Editing a minibinder against a DUF4325 domain-containing protein

The surface this binder covers lies on a DUF4325 domain-containing protein from Pseudomonadota. It is made of loops and neighbouring helices, and it mixes charged and polar groups with exposed hydrophobic side chains. The binder is a helical miniprotein of 89 residues. Nothing here has been assayed: all structures and effects on binding are computed predictions.

Target sequence: MTVAQRNRVRTINILNEFSRTPGGRYYTDGPASGQKFREEVLIPALAENDHLTIEMDGTRGYPSSFLEEAFGGLVREMKWSREEFQRRITLRASPDFSIYISDINFHVSKASDGGRR

Starting binder sequence: MTVREMIAIIREIAPVMIPSDREDVEEAAEKYERGEDDAHQYLLRAFRAGGLYKDDLDPALRDAYAGLYDVFRPYLQDEEGFKRWVASQ

At the outset, binder helix 2 supplies polar contacts: S20 and D21 hydrogen-bond to target S65, D24 forms salt bridges with target R25 and R117, and E27 also pairs with R117. On binder helix 3, Q41, Y42 and R45 lie against target F106, R45 and R48 pair with target D103, R48 rests on target I99, and L52 covers target G61 and P63. In the binder's loops, I18 meets target G24 and D38 pairs with target K110. Each mutant is made from, and compared with, the best design so far, called the template.

Introducing Q77->R into the binder raises its predicted affinity for the target. In the loop after helix 4, glutamine only grazes target S98 and I99, whereas arginine hydrogen-bonds to target S98 and the backbone of P95. Its greater reach and hydrogen-bond donors probably suit these oxygen atoms. The mutant becomes the template.

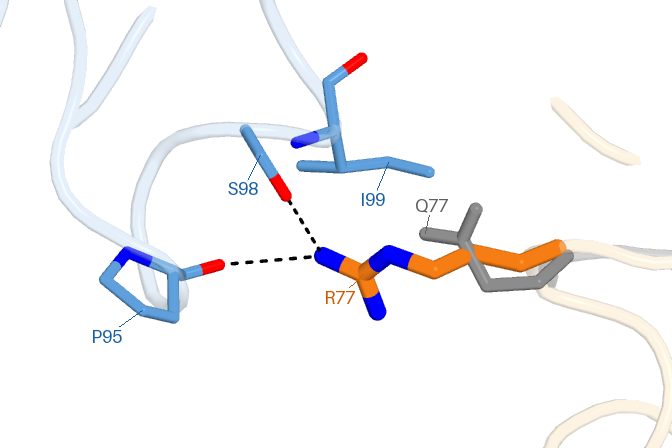
Q77->R, with the old side chain in gray, the new one in orange, and target P95, S98 and I99 in blue. These views use one predicted model apiece and draw its polar contacts as dashes; the text follows the consensus of the predictions, so the two can differ.

The mutant assessed next carries H40->Y and R77->D, and its predicted binding is far weaker than the template's. Binder H40, on helix 3, has no lasting target contact, while R77 bonds to target P95 and S98. The mutant cannot be placed reliably on the target. Aspartate is short and cannot donate arginine's hydrogen bonds, a likely cause, although the tyrosine may contribute. Neither edit is kept.

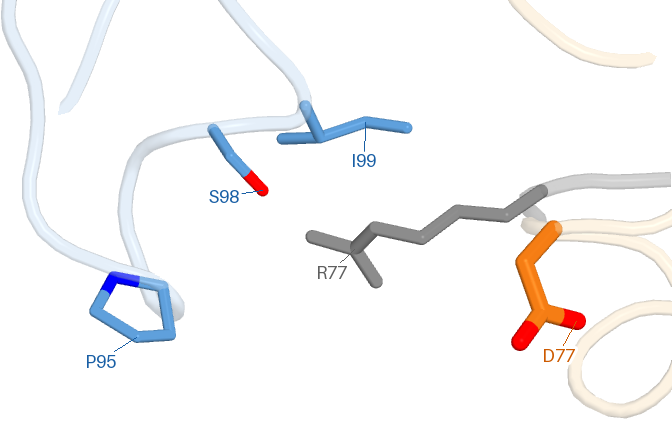
R77->D overlaid on the earlier design's pose, with target P95, S98 and I99.

With L68->M, modelled affinity is lower than the template's. Neither side chain at this helix 4 position keeps in touch with the target. Elsewhere, binder D24 and E27 regain salt bridges to target R117, and binder Y42 bonds to its backbone. These gains do not explain the decline, and leucine stays.

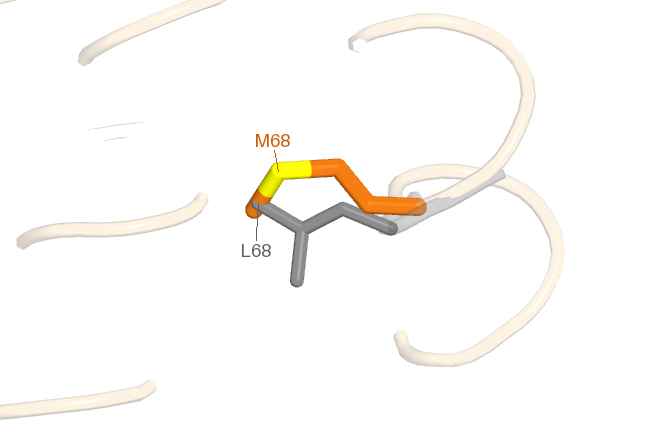
L68->M, with no target residue near enough to be drawn.

Put simply, L76->E is predicted to make the binder stick less tightly. Both side chains at this helix 4 position only skim target I99. A carboxylate is plausibly a poorer neighbour than leucine for that hydrophobic residue. Although binder I18 gains packing against target G24, and binder R45 against target D103, the template is unchanged.

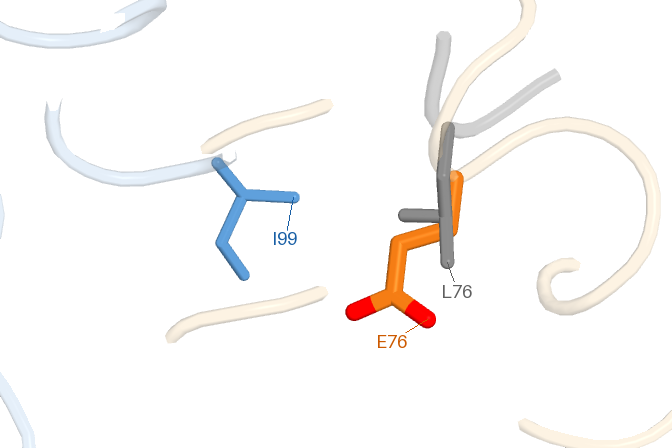
L76->E beside target I99.

For the mutant with K54->V and R77->E, we would expect much weaker binding than the template's. Binder K54, on helix 3, makes no persistent contact, while replacing R77 removes the donor to target P95 and S98. No dependable bound arrangement emerges. Both acidic replacements at position 77 accompany large losses, which suggests that negative charge is unwelcome near target D96, though neither is tested alone. Both edits are dropped.

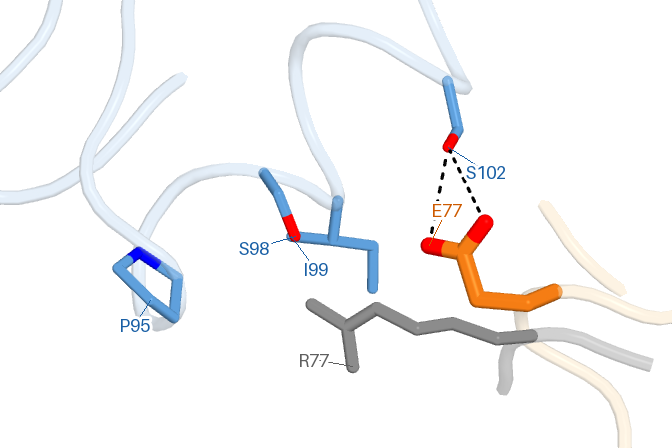
R77->E with target P95, S98, I99 and S102.

Introducing I18->N and D70->E raises the binder's computed affinity. In its loop, binder I18 lightly touches target G23 and G24, and asparagine extends that light contact to target D29 and S65. Nearby, binder S20 switches its hydrogen bond from target S65 to D29. Binder position 70, on helix 4, has no steady contact before or after. An amide may suit the polar surroundings of position 18, but the credit cannot be divided between the edits. Both enter the template.

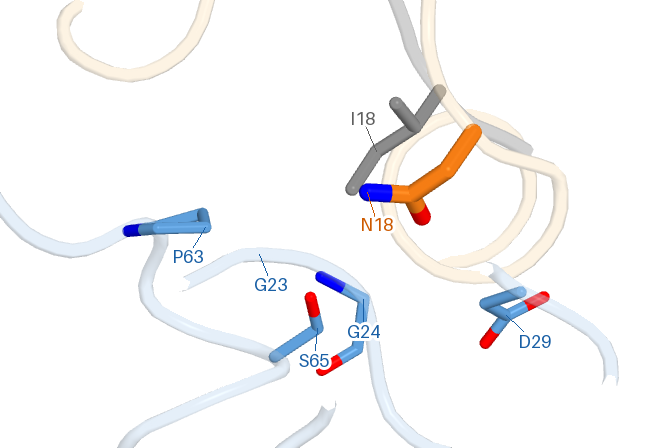
I18->N among target G23, G24, D29, P63 and S65.

The next mutant combines P19->K and D21->T on helix 2, and its predicted binding is on par with the template's. Position 19 just brushes target D29 either way. Threonine gives up aspartate's hydrogen bond to target S65 and only grazes that residue and P63. Meanwhile, binder S20 leaves target D29, settles against G24 and bonds to S65 and the R25 backbone, which may compensate. The template stays as it is.

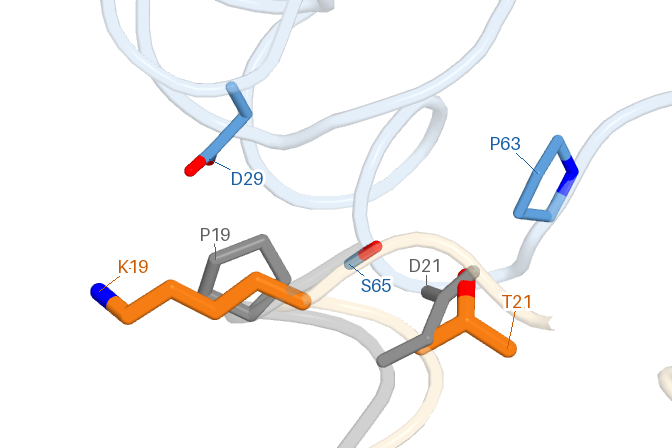
D21->T and P19->K with target D29, P63 and S65.

With D21->L, computed affinity is far lower than the template's. Leucine cannot make aspartate's hydrogen bond to target S65, and the mutant has no well-defined position on the target. Since threonine was tolerated without that bond, the trouble probably includes placing a larger, wholly nonpolar group at a polar site. The edit is discarded.

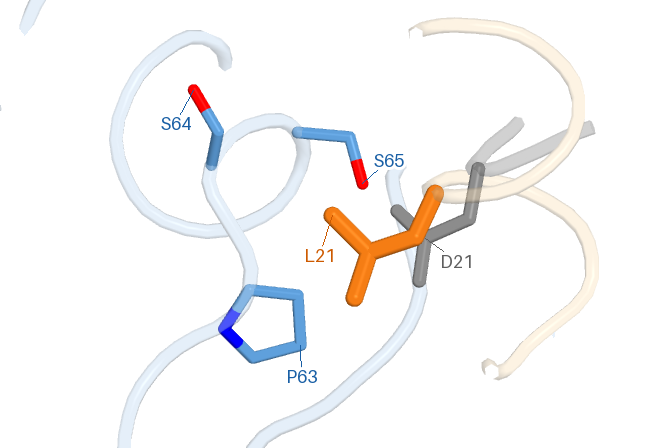
D21->L with target P63, S64 and S65.

In plain terms, D21->I is predicted to make the binder hold on far less tightly. The group that bonds to target S65 is again removed, and no reliable complex results. Isoleucine branches near the backbone as threonine does, so its extra bulk and lack of a hydroxyl are likelier causes than branching. Aspartate is retained.

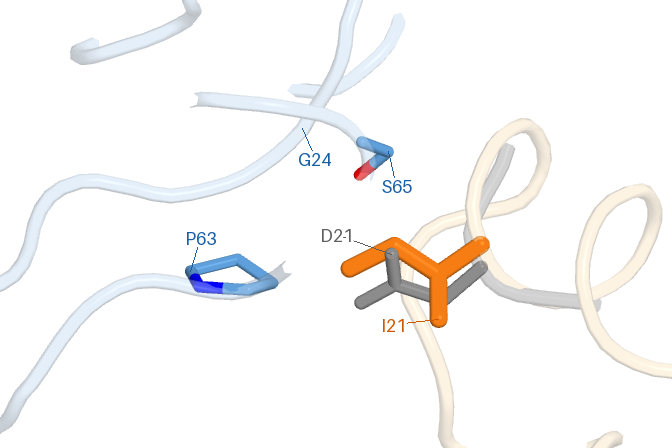
D21->I overlaid on the earlier design's pose, with target G24, P63 and S65.

For S20->N with R48->D, we would expect binding far weaker than the template's. Binder S20 lies against target R25 and bonds to D29, while binder R48 rests on target I99 and pairs with D103. The mutant's contacts are too uncertain to read. Aspartate at position 48 would face the like charge of target D103, a plausible penalty that cannot be separated from the change at position 20. Neither edit is carried forward.

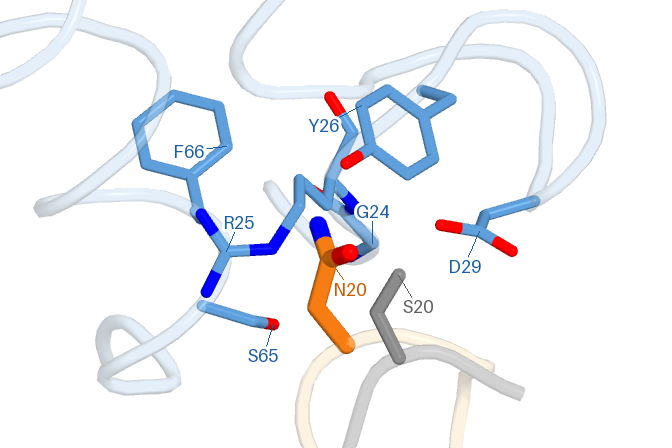
S20->N overlaid on the earlier design's pose, near target R25, Y26, D29 and S65.

Introducing R48->N and R77->L sharply lowers predicted affinity. Binder N48 has no salt bridge to target D103 and scarcely reaches I99. Binder L77 does pack against target I99, but forfeits the hydrogen bonds to P95 and S98. Hydrophobic contact apparently cannot replace what the arginines provide together, and the template keeps both.

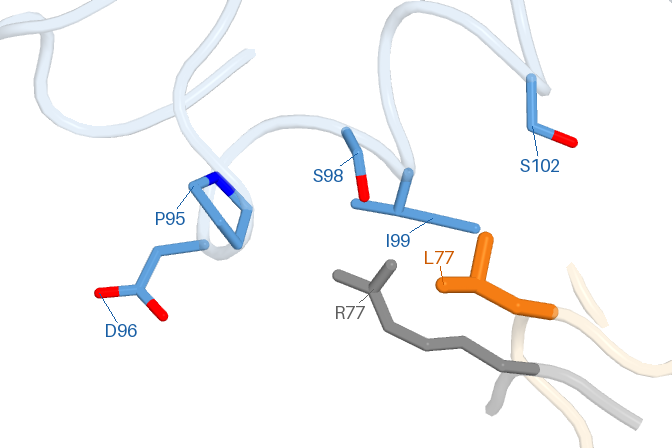
R77->L with target P95, D96, S98, I99 and S102.

Here the mutant pairs S20->N with D24->A, and its modelled binding is much weaker than the template's. These helix 2 residues both engage target R25, S20 by packing and D24 through a salt bridge, and S20 also bonds to target D29. The mutant yields no trustworthy complex. Alanine cannot pair with arginine, and asparagine may crowd the space that serine fills, so either could be responsible. Both are set aside.

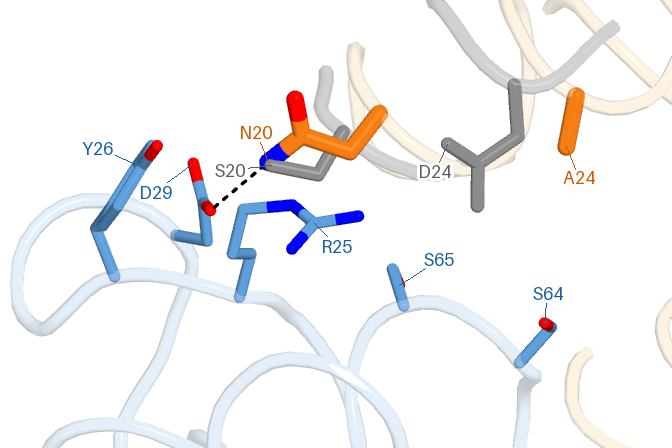
S20->N and D24->A with target R25, Y26, D29, S64 and S65.

With S20->T and D24->E, predicted affinity falls far below the template's. Threonine preserves serine's contacts with target R25 and D29 and adds packing against Y26, while glutamate preserves the salt bridge to target R25. Elsewhere, binder D21 gains packing against target P63, and binder D38 loses its bridge to target K110. The contacts do not readily explain so large a loss, though the bigger side chains may shift how the binder sits. The template is unchanged.

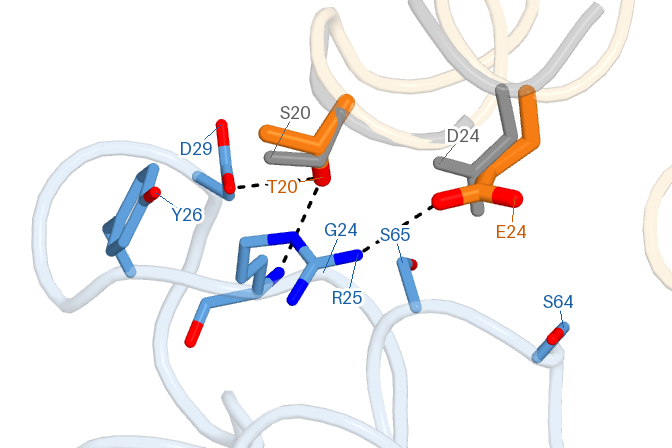
S20->T and D24->E with target G24, R25, Y26, D29, S64 and S65.

Simply stated, D24->A with K31->D is predicted to loosen the binder's grip greatly. Binder K31, also on helix 2, has no stable target contact, whereas D24 pairs with target R25. The mutant's placement is unresolved. Both mutants containing D24->A fare badly, which points to the lost salt bridge without isolating it. These edits are left behind.

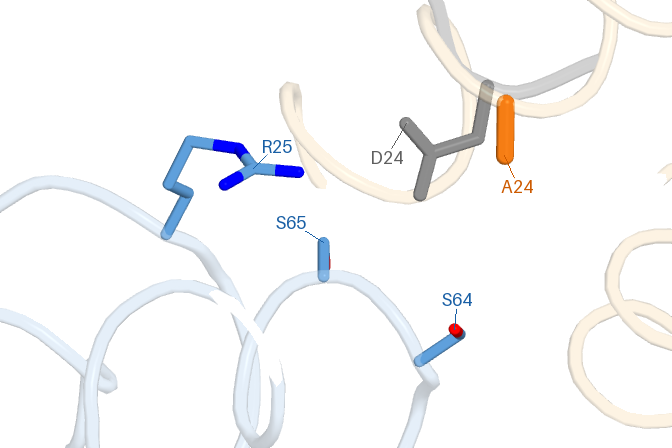
D24->A overlaid on the earlier design's pose, with target R25, S64 and S65.

For E30->R with A49->M, we would expect stronger binding than the template's. Binder position 30, on helix 2, makes no steady contact in either form. On helix 3, A49 likewise makes none, but methionine reaches target P63, whose ring offers a nonpolar surface. Binder S20 also gains a backbone hydrogen bond to target D29, and binder R77 settles against target I99. The methionine packing is an attractive explanation, though the charge reversal may also help. Both edits join the template.

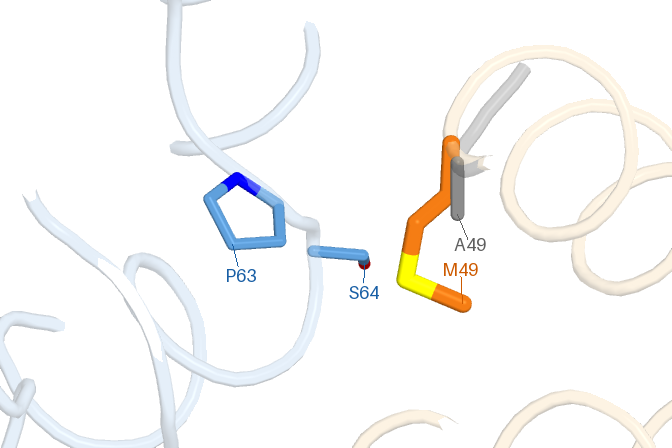
A49->M with target P63 and S64.

Introducing R45->H and L76->G greatly lowers computed affinity. On helix 3, histidine still lies against target F106 and adds contact with S64, but the salt bridge to target D103 becomes a hydrogen bond. Binder L76 packs against target I99 in this template, whereas glycine hardly touches it and may destabilize helix 4. Binder S20 also loses its backbone bond to target D29, and binder R77 its packing on target I99. Either edit could account for the loss, and neither is kept.

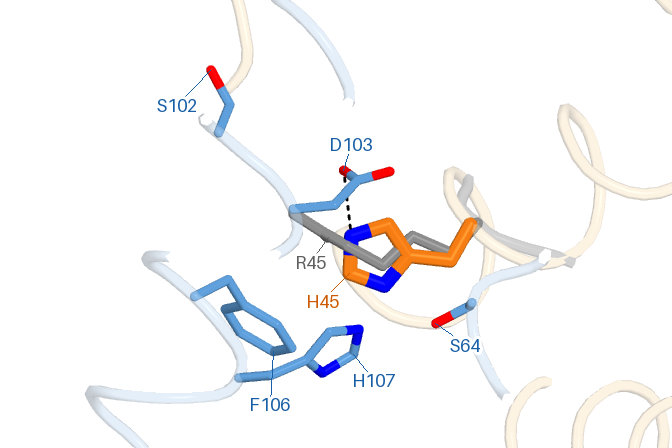
R45->H with target S64, S102, D103, F106 and H107.

The best design overall carries I18->N, E30->R, A49->M, D70->E and Q77->R. It is predicted to bind far better than the starting binder, and its interface is modelled with confidence.

Final binder sequence: MTVREMIAIIREIAPVMNPSDREDVEEAARKYERGEDDAHQYLLRAFRMGGLYKDDLDPALRDAYAGLYEVFRPYLRDEEGFKRWVASQ

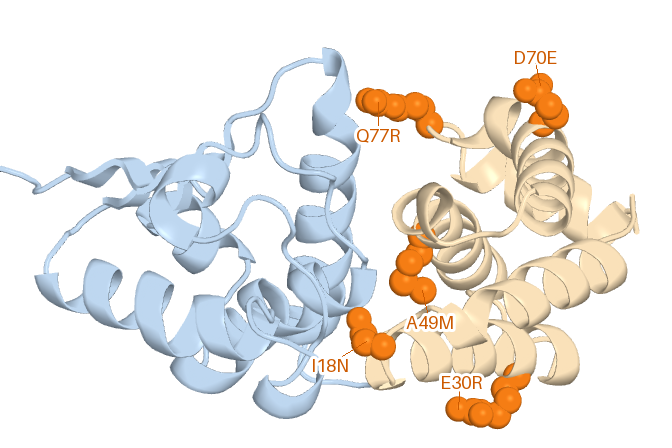
The final complex, with the target in pale blue, the binder in pale orange and the side chains that differ from the start as orange spheres.

Against this target, the predictions favor compact polar side chains on binder helix 2: serine at 20 for target R25 and D29, aspartate at 21 for target S65, and aspartate at 24 for target R25 and the S65 backbone. Threonine at 21 is tolerated, at least alongside lysine at 19. They also favor long, positive side chains facing the target's helical surface, with arginines at 45 and 48 pairing with target D103, and arginine at 77 bonding to target P95 and S98. Only the last of these is supported by an edit made alone.

Packing completes the modelled interface. Binder Q41, Y42 and R45 cover target F106, binder M49 meets target P63, binder L52 lies along target R60 to P63, and binder L76 joins R48 and R77 around target I99. From the loops, binder N18 rests on target D29 and binder D38 pairs with target K110. The predictions argue against bulky hydrophobic residues at binder position 21, glutamate at 76 and methionine at 68. On the less direct evidence of paired edits, they also argue against acids at 48 or 77, shortening the interface arginines, glycine at 76, and changing side-chain size at 20 and 24, even when the chemistry is conserved.